# Designing a minibinder for an Actinomyces I36 protein

How does a small protein grip a surface where aromatic rings and aliphatic side chains lie among charges and exposed backbone? It must cover the oily groups without stranding polar ones away from water. That is the problem at this site on the peptidase inhibitor family I36 protein from Actinomyces.

Target sequence: MTRRSWGRVAVLAALPLTLMGMTGTAHAAQGDCGSGYTCMWEQNYDQEGGGISFQRYIPDLSLWDLTNGHGANDTISSVKNRGSYEGTCLFPDAYAGGYGIHLARGYSFSNLAVSTNLNDAISSAYVDGFASC

Starting minibinder, 86 residues: QRVTRLRVSPEEAEEIIRRIEAGEFGYEIDPDRQPYIYDDSQLKPGLRLDDYALRNRKTGELVLVYFIFKDNRAGIRIAHHPPRSV

Every structure and binding outcome here comes from computation rather than experiment. Each trial edits the template, meaning the best binder so far.

## The binder's strands

Does Y to Q at position 66 favour or disfavour binding?

Prediction: It favours binding. In strand 3, the tyrosine rests against target Y57, P59 and Y95 and hydrogen-bonds to Y126. Glutamine keeps the P59 and Y95 contacts and bonds to Y95 instead, while binder D32 gains a salt bridge to target R56. A slimmer polar side chain may fit better among these rings. The edit enters the template.

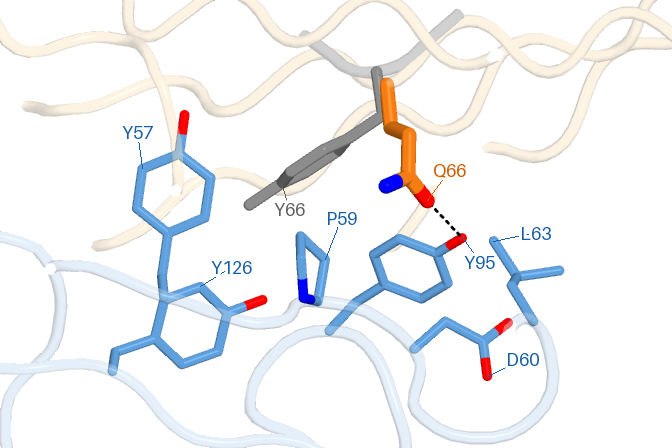
Y to Q at position 66, with the old side chain gray, the new one orange and target residues, including Y57, P59, Y95 and Y126, blue. In every panel, a dashed line is a polar contact in that particular model; a bond that most other predictions lack is treated as absent in the text.

Does A to P at position 53 give a better, worse or equivalent binder?

Prediction: A worse binder. The strand 2 alanine grazes target Y57 and F130. Proline grazes only Y57, the binder shifts, and the salt bridge to target R56 breaks. Proline lacks a backbone NH and probably distorts the strand, so alanine stays.

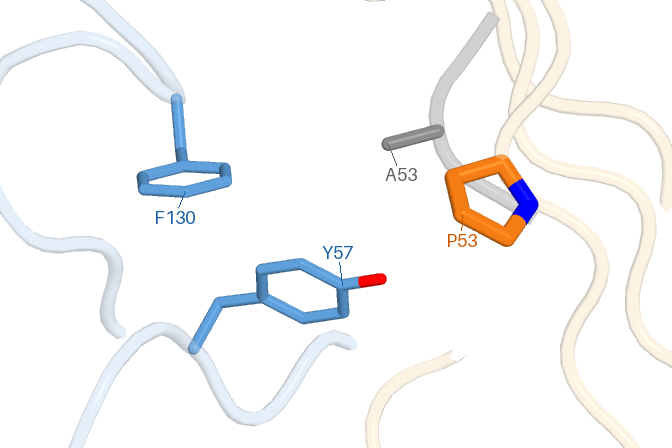
A to P at position 53, beside target Y57 and F130.

## The loop along target Q55 to Y57

Does Y to K at position 36 improve affinity?

Prediction: Yes, computed affinity improves. Both residues lie against target Q55 and R56 and pair with the Q55 backbone. Neighbouring binder P35 gains a backbone hydrogen bond to target Y57, so the loop may settle better, though lysine's own contacts do not explain the gain. K36 joins Q66 in the template.

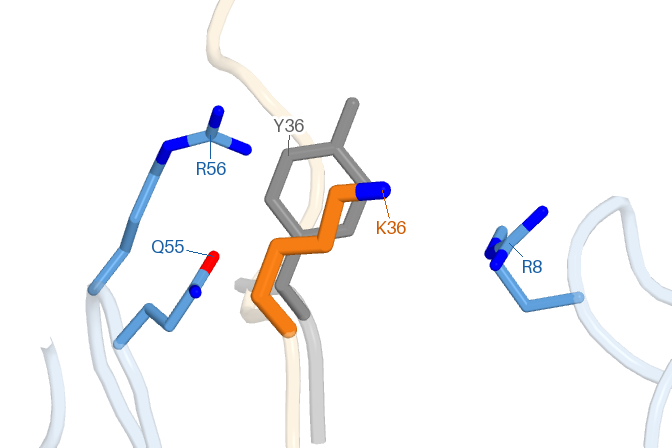
Y to K at position 36, beside target Q55 and R56.

Does P to K at position 35 make the binder stickier?

Prediction: No, far less sticky in the model. Proline sits against target Y57 and hydrogen-bonds to the backbone of R56 and Y57. Lysine finds no lasting contact, and binder K36 loses its bond to target Q55. The rigid ring plausibly shapes this loop for backbone pairing, and it stays.

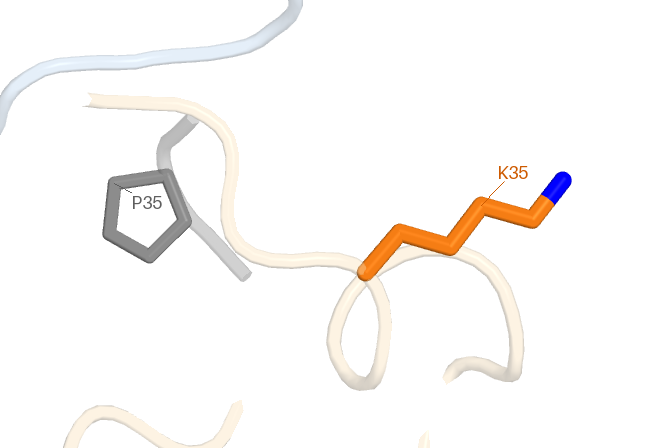
P to K at position 35, with the old binder overlaid on the new pose and no target residue close enough to draw.

## The strands facing target Y126

If built, would a variant with L to W at position 64 beat the template?

Prediction: Probably not; it would fall far short. The strand 3 leucine touches target Y57 and Y126, whereas tryptophan keeps only Y57. The binder moves, losing contacts with target G129 and F130. The large indole seems too bulky here, and leucine remains.

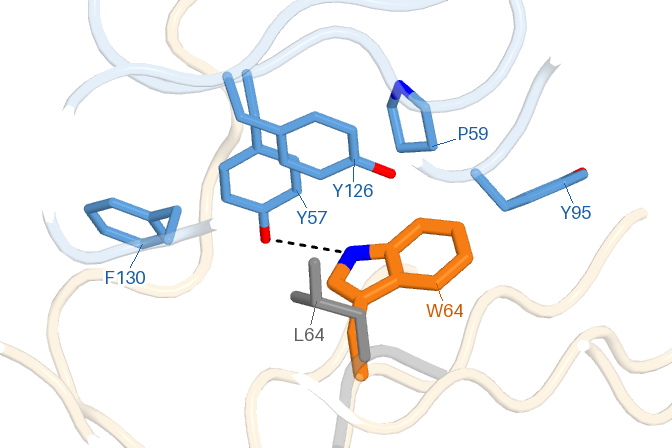
L to W at position 64, among target Y57, P59, Y95, Y126 and F130.

Does H to T at position 81 leave binding better or worse?

Prediction: Much worse. In strand 4, histidine leans on target Y126 and hydrogen-bonds to the F130 backbone. Threonine keeps that bond but nestles against F130 and A131 instead of Y126, and binder D51 and A53 lose their packing. A short, branched side chain apparently cannot replace the ring, so H81 stays.

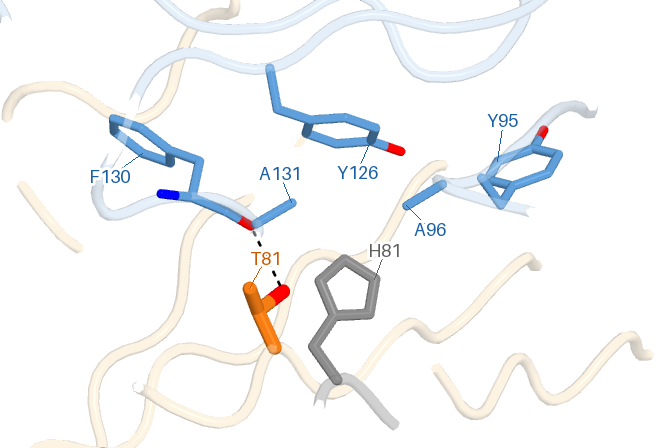
H to T at position 81, near target Y126, F130 and A131.

## The loop from target W64 to R56

Does Q to R at position 42 favour or disfavour binding?

Prediction: It strongly disfavours binding. The glutamine side chain hydrogen-bonds to the target backbone at G51 and D65. Arginine loses those bonds and the contact with target W64, keeping its main-chain bond to D65 and packing on T67 as the binder shifts. Glutamine's amide can both donate and accept hydrogen bonds, which probably suits this spot. It is retained.

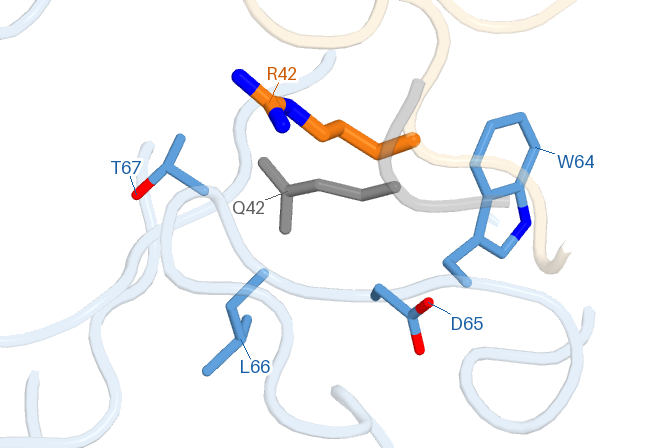
Q to R at position 42, near target W64, D65 and T67, with the old binder overlaid on the new pose.

Is the binder better, worse or equivalent with I to R at position 37?

Prediction: Worse. Isoleucine tucks against target I52, I58 and W64, while arginine makes no stable contact. A charged group is presumably a poor match for this oily patch. The edit is dropped.

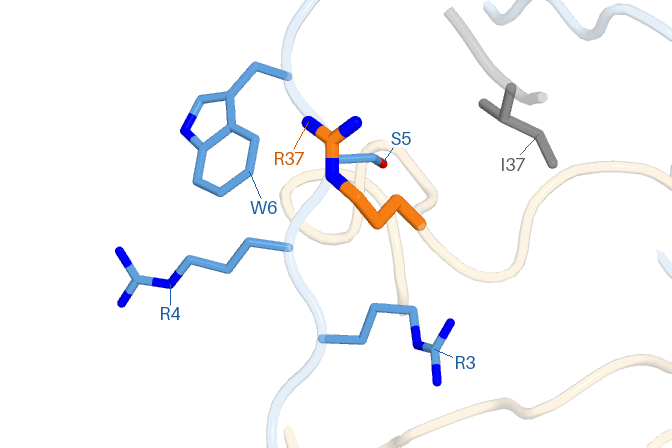
I to R at position 37, near target R3, R4, S5 and W6, with the old binder overlaid on the new pose.

Does I to A at position 37 improve affinity?

Prediction: No, expected affinity drops. Alanine loses the hold on target I52, I58 and W64. Although nonpolar, its methyl group is probably too short to reach them. The template stands.

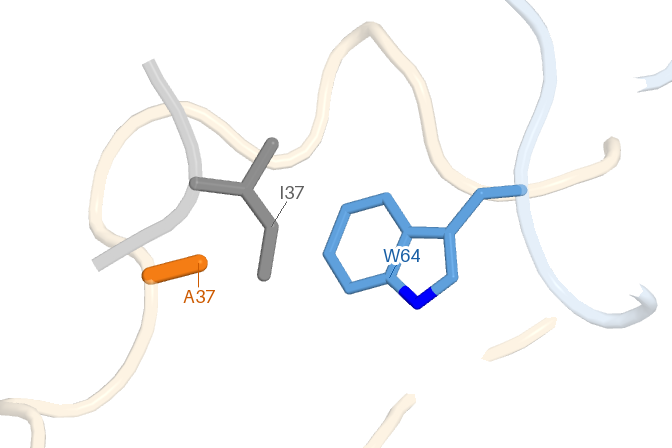
I to A at position 37, near target W64, with the old binder overlaid on the new pose.

Does I to G at position 37 make the binder stickier?

Prediction: No, it is modelled as less sticky. Glycine gives up the same hydrophobic contacts, and the salt bridge to target R56 also goes. As with arginine and alanine, lost packing is the likely cause. Isoleucine stays.

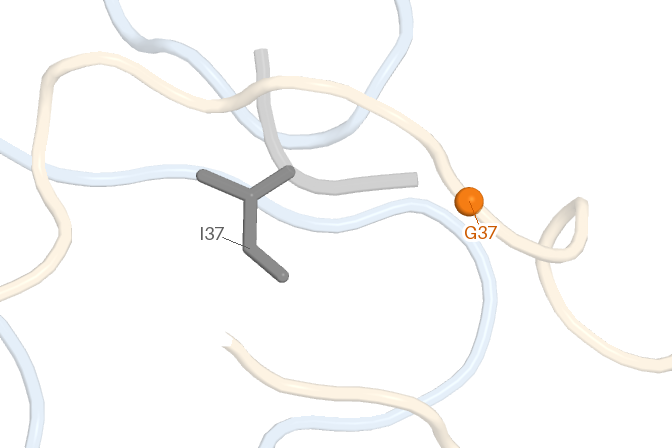
I to G at position 37, with the old binder overlaid on the new pose and no target residue close enough to draw.

Would a variant with P to D at position 35 outperform the template?

Prediction: Probably not; it would fall short. Aspartate only brushes target Q55 and R56, and the loop's backbone pairing at positions 35 and 36 disappears. Since either charge does harm here, losing proline's shape is the likelier cause. P35 is kept.

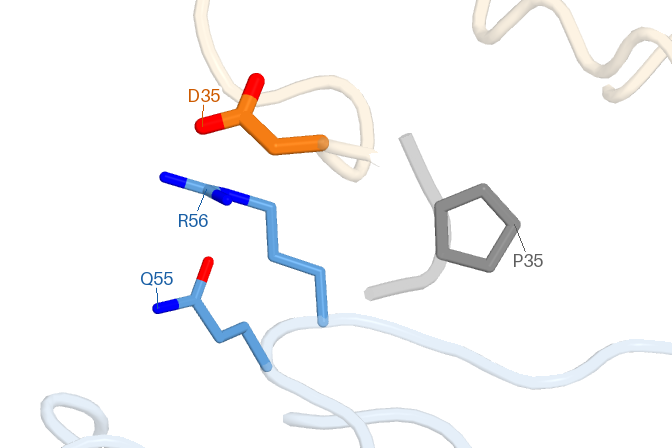
P to D at position 35, near target Q55 and R56, with the old binder overlaid on the new pose.

Is binding better or worse with L to W at position 43?

Prediction: Far worse. Leucine lies against target L63 and W64. The variant cannot be placed reliably on the target, so its contacts are unknown and crowding is only a guess. The template keeps leucine.

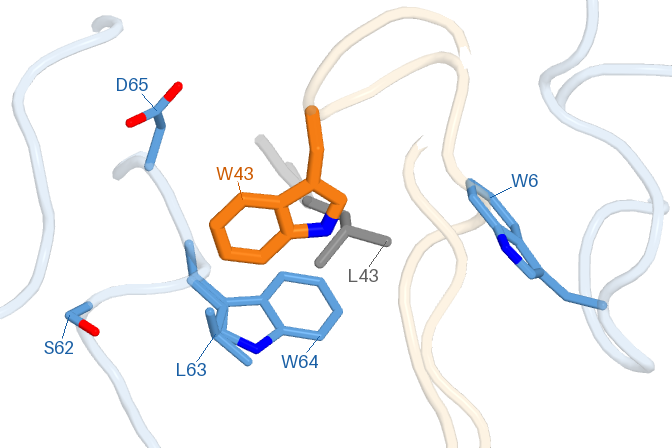
L to W at position 43, near target L63 and W64, with the variant overlaid on the earlier design's pose.

## Across the loop and sheet

Does Y to K at position 38 favour or disfavour binding?

Prediction: It does neither. Both loop residues touch target Y37 and S53 and pair with the S53 backbone, so lysine's hydrocarbon stem may stand in for the ring. Binder R84 loses its salt bridge to target D128 at no evident net cost. Y38 stays.

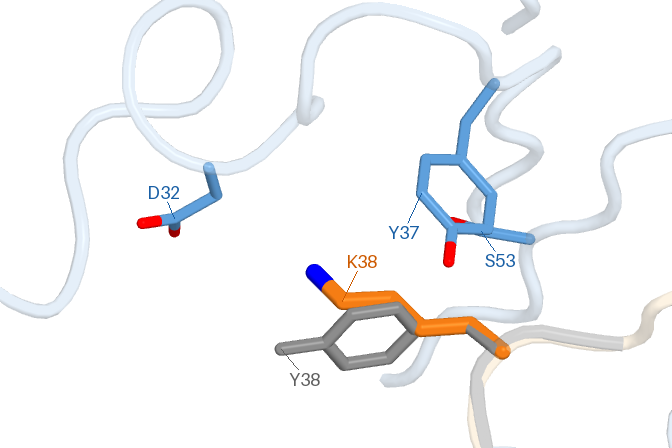
Y to K at position 38, beside target Y37 and S53.

Does L to M at position 64 give a better, worse or equivalent binder?

Prediction: About equivalent. Methionine keeps target Y57 and trades Y126 for F130. This suggests that tryptophan's trouble comes from bulk more than from losing Y126. The template is unchanged.

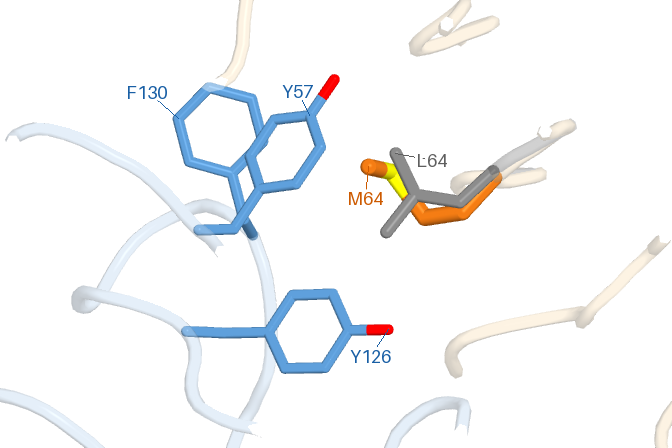
L to M at position 64, among target Y57, Y126 and F130.

Does D to S at position 32 improve affinity?

Prediction: No, computed affinity drops. The loop aspartate lies against target R56 and forms a salt bridge with it, whereas serine offers only a backbone hydrogen bond. Binder P35 also loses its backbone pairing, so the charge pair may steady the loop. D32 remains.

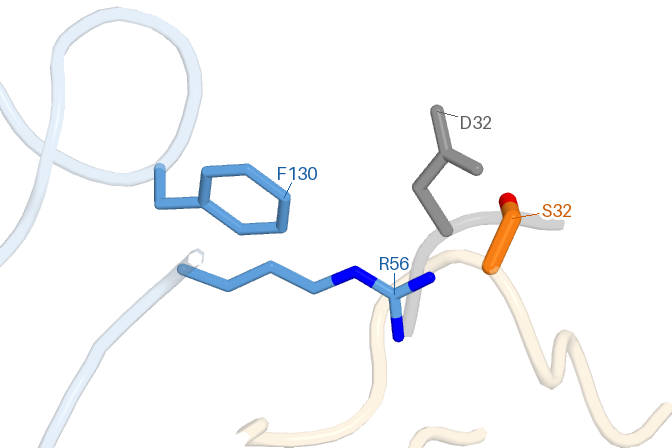
D to S at position 32, near target R56 and F130.

Does I to V at position 37 make the binder stickier?

Prediction: No, about equally sticky in the model. Valine still reaches target I52, I58 and W64, so a slightly smaller branched hydrophobe appears sufficient. The template keeps isoleucine.

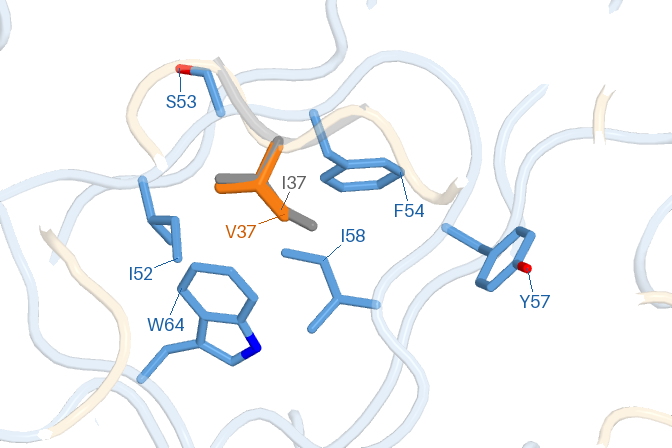
I to V at position 37, against target I52, I58 and W64.

If built, would a variant with L to Y at position 47 beat the template?

Prediction: Probably not; it would fall far short. Both loop residues touch target L63, but with tyrosine the binder shifts, and its P35 and K36 lose their backbone bonds to the target. The larger ring may lever the loop out of place. The edit is discarded.

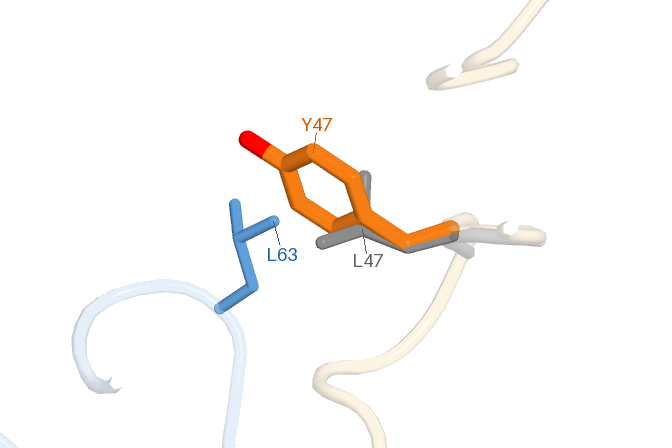
L to Y at position 47, beside target L63, with the old binder overlaid on the new pose.

## The whole interface

The best design carries Y to Q at position 66 and Y to K at position 36. It is predicted to bind far better than the start, with a confidently modelled interface.

Final sequence: QRVTRLRVSPEEAEEIIRRIEAGEFGYEIDPDRQPKIYDDSQLKPGLRLDDYALRNRKTGELVLVQFIFKDNRAGIRIAHHPPRSV

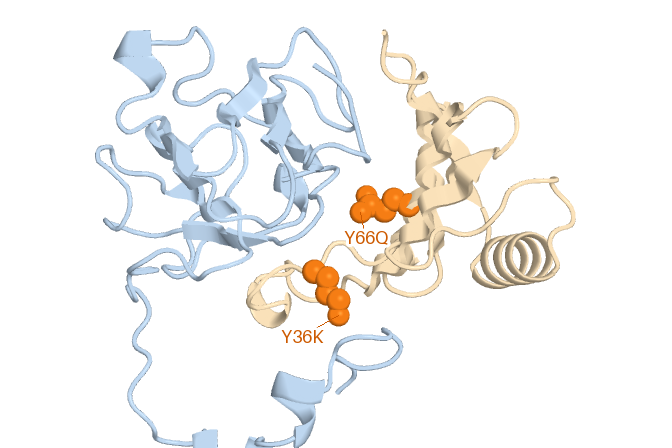
The final complex, with the target pale blue, the binder pale orange and the changed side chains, K36 and Q66, as orange spheres.

What does this target want from a binder?

The predictions favour a loop that pairs with the target backbone at S53 and from Q55 to Y57. On the binder, they favour aspartate at 32 facing target R56, proline at 35, lysine over tyrosine at 36, and isoleucine or valine at 37 for the hydrophobic patch. Position 38 accepts tyrosine or lysine. Glutamine at 42 bonds to exposed backbone, and leucines at 43 and 47 cover target L63.

In the binder's sheet, the predictions favour alanine over proline at 53, leucine or methionine at 64, glutamine at 66 and histidine at 81. They argue against bulky aromatics at 43, 47 and 64, charged residues at 35, arginine at 37 or 42, and trimming position 37 to alanine or glycine.